# Side-chain replacements in a minibinder for TacA3

The binder covered an extended surface of TacA3, an antitoxin from Salmonella typhimurium: a short strand, a helix rich in nonpolar side chains, a proline-rich loop, and another helix leading into the tail. The starting design, an 89-residue minibinder, met it with three helices and a pairing strand.

Target sequence: MKTMPQIAIESNERLSLRVSTDAKKLIVRAAAIQQTNLTDFVVSNILPVAQKIVDAAERVYLTERDTKMIMEILDNPPAPNEKLLAAAFALPDMKK

Starting binder: DPYIVFDLLFYLIQPAGAYPPFREKPSGKIVEFKITEEQKKILEKKARRLKKAARELKKSKKDREKKEEKFNKEYLKFLDELKEILENQ

This is the structural model for those sequences.
Amino acid sequence: MKTMPQIAIESNERLSLRVSTDAKKLIVRAAAIQQTNLTDFVVSNILPVAQKIVDAAERVYLTERDTKMIMEILDNPPAPNEKLLAAAFALPDMKK
Amino acid sequence: DPYIVFDLLFYLIQPAGAYPPFREKPSGKIVEFKITEEQKKILEKKARRLKKAARELKKSKKDREKKEEKFNKEYLKFLDELKEILENQ
């Protein structure tokens, strides 16, 4: 009765794709070779790629020099000045 | 220059692929950080508050001391959040 995992609820979403005839034939054949249905084949192969892309987007790279400058500011914040105010004013608009 | 480093900090909260590097290409040894989607949303909220406080300061000279205090408070809140994120690497 109460055995449905949270994952099964999320798997009810619809994903619709338009692909070329040749691409569809290839994907269908690959799924059959791996003895899986089309949906599971596509999702199981795309999710790792999607995860890698999301993980990479969460990585931020700074030079060692810039990192040291940032940490010094975070440890000993300077008092705001006109340059800091201008930088804050110039921030991108993020309201949407 | 300290304000340039601040620009880099705000760059860290930009959506992935939506904001190209705005400065010279970095050279030298690279340090990696992880900033999750949840953490970016928190930083974005604090950045919006900071920008609003800066806008109020530039818009009117009235109540300037109070507006400067508000800006400084939001500035320190943003830095505290970023410090917490970077220290938990």

All structures and binding changes here were computed by a model, and none was measured. Each mutant carried binder replacements made on the incumbent, the best design so far, and was compared with it.

## 1. K58M and L79A

Binder Lys58 rested against target Phe89, and binder Leu79 against target Leu74 and Pro77. When it came to K58M and L79A, predicted binding got worse, and the starting design stayed.

Met58 kept Phe89 and reached target Leu85, but Ala79 only grazed its partners, and binder Tyr75 lost its hold on the proline-rich loop. Shortening Leu79 probably cost useful packing, although that replacement was not tested alone.

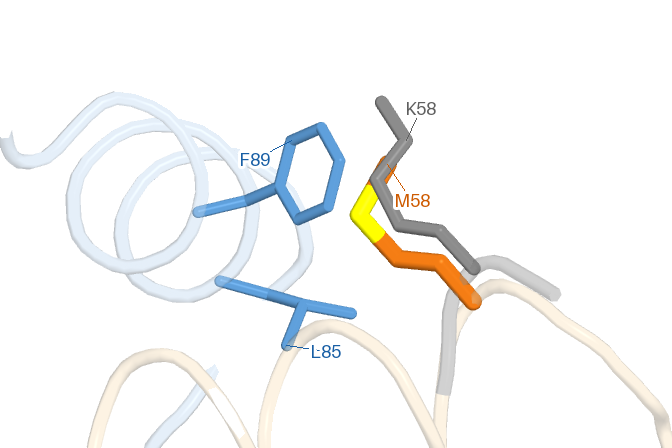
K58M beside target Leu85 and Phe89, with the old side chain gray, the new one orange and target residues blue. Throughout, dashed lines are the polar contacts of just the one model drawn; some don't hold up in repeat predictions, and the text doesn't count them.

## 2. S27D, T36D and L86I

Binder Ser27 and Thr36 brushed target Thr63 and Glu58, respectively, while Leu86 lay against target Met71. Computed binding went down, and the mutant was dropped.

Ile86 kept Met71, Asp27 had no lasting partner, and Tyr75 again lost its loop contacts. Asp36 placed a negative charge near Glu58, which may have contributed.

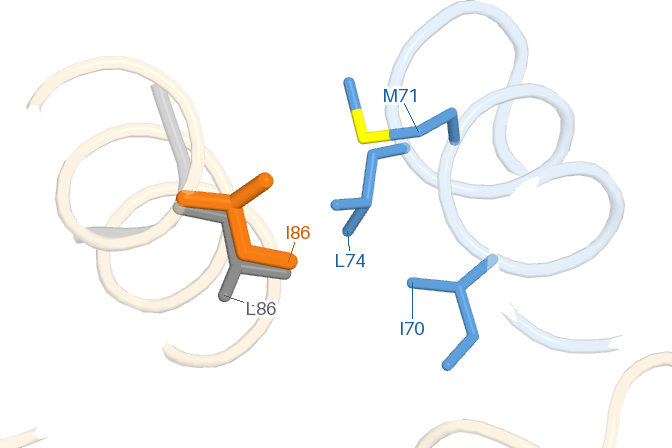
L86I beside target Ile70, Met71 and Leu74.

## 3. V5A, K40A and K51M

Binder Val5 touched target Ile73, while Lys40 and Lys51 hydrogen-bonded to the target backbone at Ala57 and Leu91, respectively. With these replacements, modelled binding probably weakened, so the incumbent stood.

Ala5 and Ala40 made no stable contacts, and Met51 touched Leu91 without a hydrogen bond. The pose moved, bringing binder Pro2 and Tyr3 onto target Val60. Losing both lysine anchors was a plausible cost.

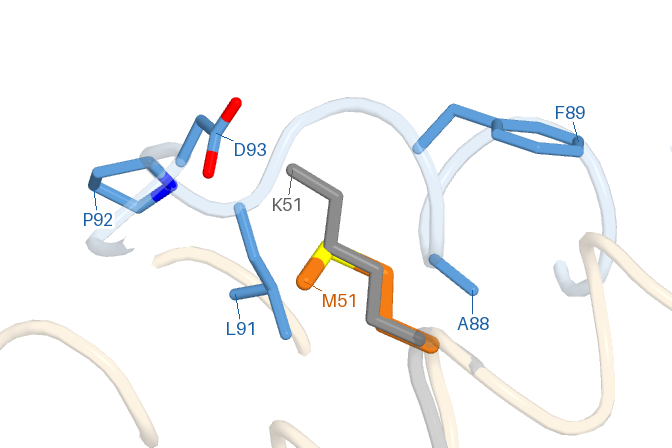
K51M beside target Phe89, Leu91 and Asp93.

## 4. K51L

Binder Lys51, which both leaned on target Leu91 and bonded to its backbone, was replaced alone. Put simply, K51L was predicted to make the binder stick less tightly, and it was discarded.

Leu51 contacted target Phe89 instead, and binder Leu50 and Ala54 left target Ala88. Neither leucine nor methionine can donate a side-chain hydrogen bond, suggesting that the lysine's amino group mattered.

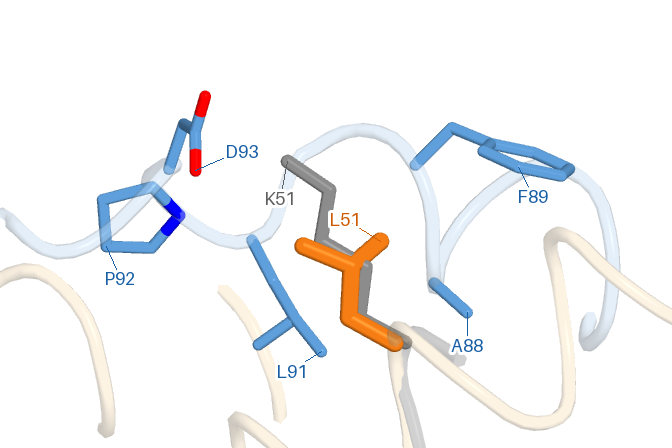
K51L beside target Ala88, Phe89 and Leu91.

## 5. V5E, L9G and R48K

Binder Val5 touched target Ile73, Leu9 had no regular partner, and Arg48 lay on target Met94. With the three applied, expected binding was greatly reduced, and none was kept.

No reliable pose emerged, so contacts could not explain the loss. A charge beside nonpolar Ile73 and a helix-loosening glycine were both possible causes.

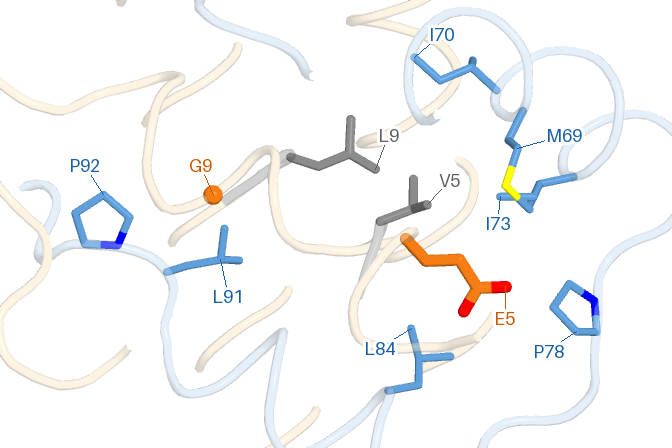
V5E and L9G with target Ile70, Ile73, Leu84 and Leu91.

## 6. Y19F and F22H

Binder loop residues Tyr19 and Phe22 had no lasting target contact. As for Y19F and F22H, predicted binding got slightly better, and this mutant became the incumbent.

Neither new side chain engaged the target, though binder Phe6 gained target Leu91. Any benefit was presumably indirect.

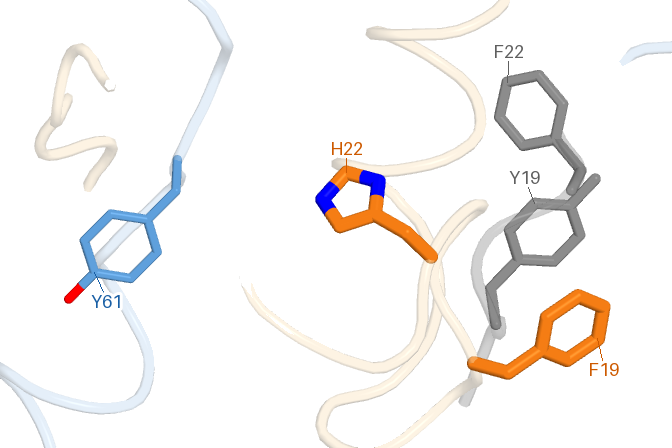
Y19F and F22H with target Tyr61, the old binder overlaid on the new pose.

## 7. K58I, N72L and K83F

Binder Lys58 and Asn72 touched target Phe89 and Pro80, respectively. Binder Lys83 lay against target Leu74 and formed a salt bridge with target Asp75. Computed binding went down sharply, and the incumbent remained.

The mutant could not be placed with confidence. Phenylalanine cannot form that salt bridge, making K83F a suspect, but the three effects were not separated.

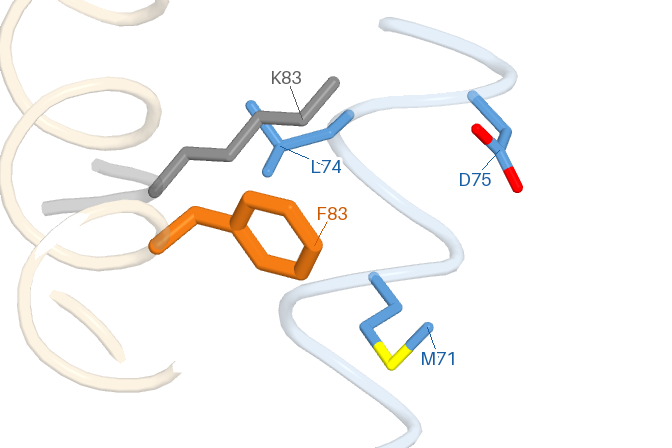
Binder K83F with target Met71, Leu74 and Asp75.

## 8. Y3S, K25F and R55V

Binder Tyr3 touched target Lys83 and Leu84, Lys25 had no regular partner, and Arg55 met target Phe89. With these replacements, modelled binding held about steady, and they were not adopted.

Ser3 kept target Lys83, Val55 kept Phe89, and Phe25 reached target Thr63. Losses elsewhere, including binder Val5 on target Ile73, may have offset the gains.

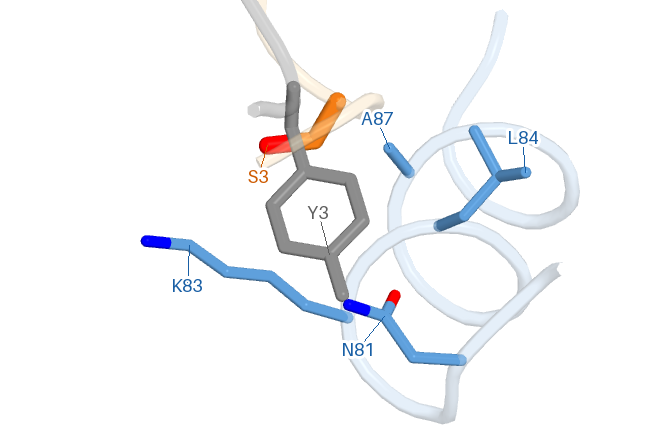
Y3S beside target Asn81, Lys83, Leu84 and Ala87.

## 9. I13W

Binder Ile13 sat in a loop against target Met94. In short, I13W was predicted to leave the binder sticking much as before, so isoleucine stayed.

The larger ring covered target Pro92 as well as Met94, but binder Leu12 lost target Val60. One nonpolar contact seemed to have been traded for another.

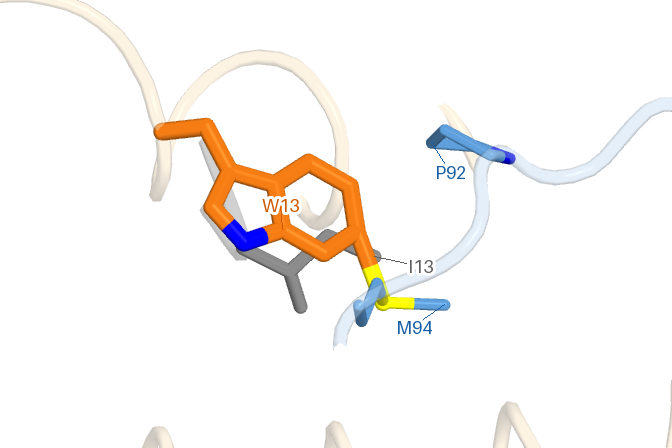
I13W beside target Pro92 and Met94, the old binder overlaid on the new pose.

## 10. I13V and E68K

Binder Ile13 touched target Met94, while Glu68, in the third helix, had no lasting partner. With I13V and E68K applied, expected binding was roughly maintained, and the incumbent stood.

Val13 still reached Met94, and Lys68 stayed unengaged. Together with the tryptophan result, this suggested that position 13 tolerated nonpolar side chains of quite different sizes.

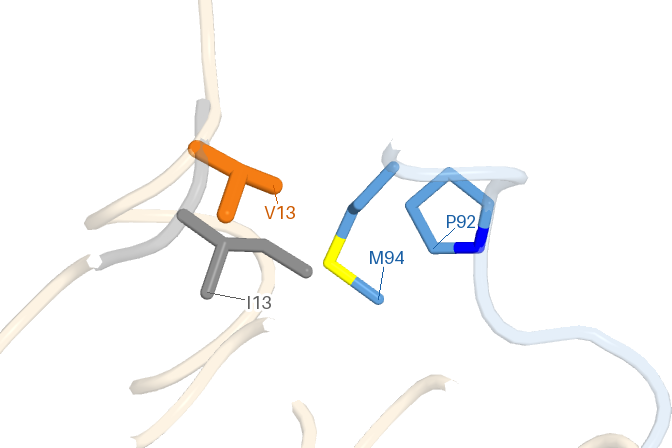
I13V beside target Pro92 and Met94.

## 11. V5Y

Binder Val5, in the first helix, touched target Ile73. When it came to V5Y, predicted binding got better, giving a new incumbent.

Tyr5 spanned target Asp66, Met69 and Ile73, although binder Phe6 lost target Ala87 and Leu91. The ring's reach along successive turns of the target helix probably explained the gain. Alanine and glutamate, tried earlier in combinations, offered no comparable surface.

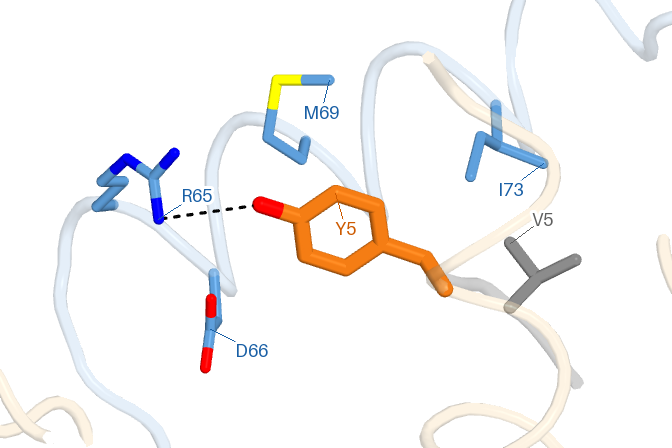
V5Y beside target Asp66, Met69 and Ile73, the old binder overlaid on the new pose.

## 12. P2A and F10Y

Binder Pro2 touched target Ile73 and Pro78, and Phe10 touched target Ala87 and Leu91. Computed binding stayed about level, and neither replacement was kept.

In a shifted pose, Tyr10 hydrogen-bonded to target Asp66, Ala2 grazed target Val60, and binder Tyr3 moved onto the target strand. The new contacts apparently only balanced those surrendered.

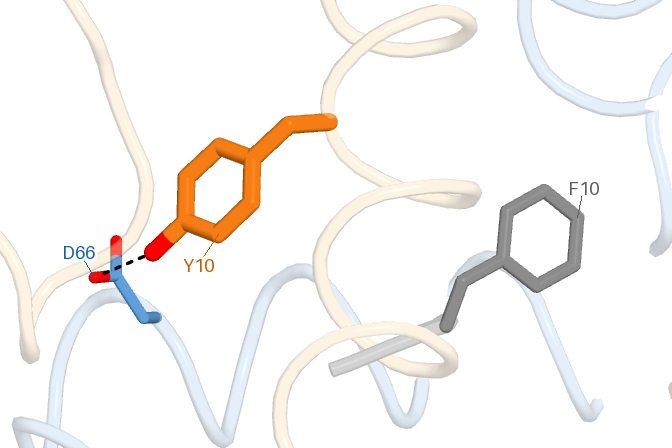
F10Y beside target Asp66, the old binder overlaid on the new pose.

## 13. F6I, A18G and I30V

Binder Phe6 touched target Ile73, Pro78 and Leu84. Ala18 had no regular partner, and Ile30 lay along target Tyr61, Leu62 and Thr63. With these replacements, modelled binding improved, and all three were carried forward.

Ile6 met target Leu62 and Ile70, Val30 kept Tyr61 and Leu62, and Gly18 remained unengaged. Binder Pro2 and Tyr3 settled on target Val60, with Tyr3 bonding to the backbone of Tyr61. Similar strand contacts had brought no gain in mutants 3 and 12, so the fit of Ile6 may have mattered, though it was never isolated.

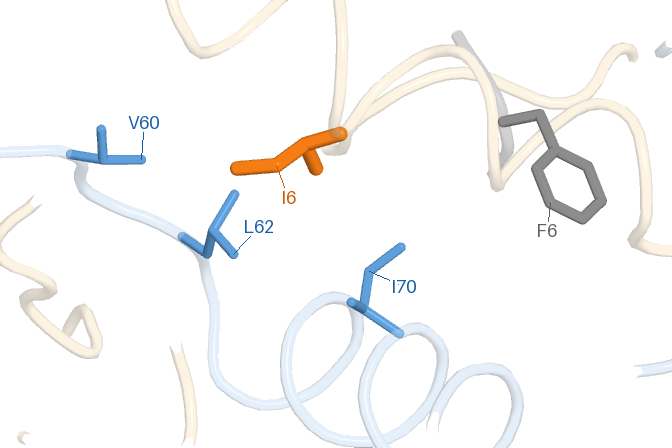
F6I beside target Val60, Leu62 and Ile70, the old binder overlaid on the new pose.

## 14. I6F, F10M and V30I

Binder Ile6 touched target Leu62 and Ile70, Phe10 now touched target Asp66 and Ile70, and Val30 touched target Tyr61 and Leu62. Put simply, the two reversions plus F10M were predicted to make the binder stick far less tightly, and they were rejected.

Phe6 moved to target Leu84, Ala87 and Ala88, and Met10 to target Leu91, Pro92 and Met94. Ile30 touched target Tyr61 and Thr63. The first helix's departure from the target strand may have caused the loss.

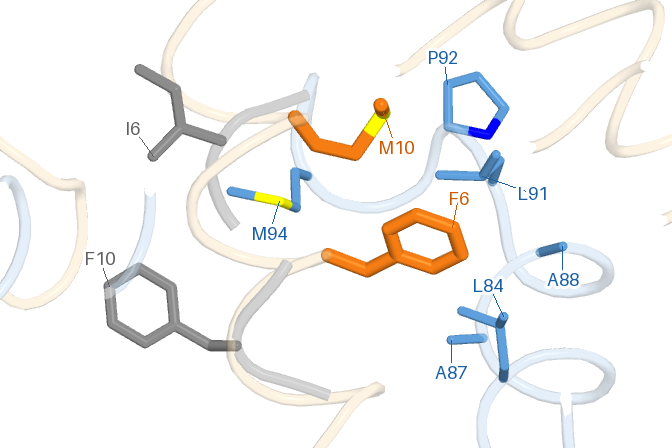
I6F and F10M with target Leu84, Ala87, Leu91 and Met94.

## The resulting design

Mutant 13 was the best overall, carrying V5Y, F6I, A18G, Y19F, F22H and I30V. Its predicted binding was far better than the starting design's, with moderate confidence in the interface.

Final binder: DPYIYIDLLFYLIQPAGGFPPHREKPSGKVVEFKITEEQKKILEKKARRLKKAARELKKSKKDREKKEEKFNKEYLKFLDELKEILENQ

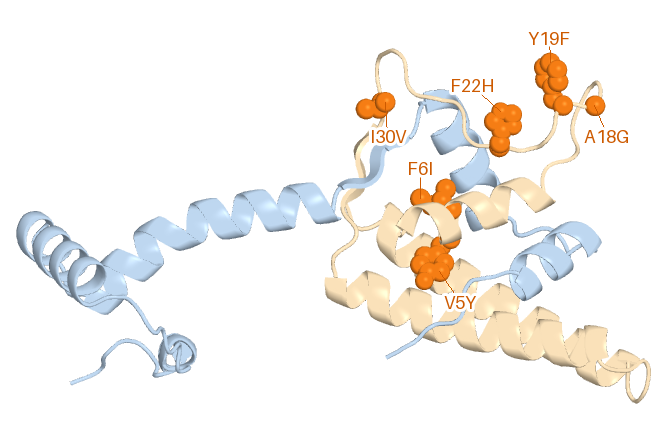
The final complex, with the target pale blue, the binder pale orange and the replaced side chains as orange spheres.

## What the predictions favored

The predictions favored backbone pairing of binder Val31, Phe33 and Ile35 with target Leu62, Val60 and Glu58. Nearby, binder Tyr3, aliphatic Ile6 and aromatic Phe10 covered target Val60, Leu62 and Ile70. Tyrosine at binder position 5 helped when introduced, though its contacts did not persist in the final pose. Farther along, bulky binder Phe71, Tyr75 and Leu79 covered the proline-rich loop and its flanking leucines.

Lysine was preferred at binder position 51, where it bonded to the target Leu91 backbone and finally paired with target Asp93. Binder Lys40 and Lys83 looked useful too, on evidence from combined replacements only. The predictions argued against removing these polar anchors and, less directly, against shortening Leu79 or putting glutamate at position 5 and glycine at position 9.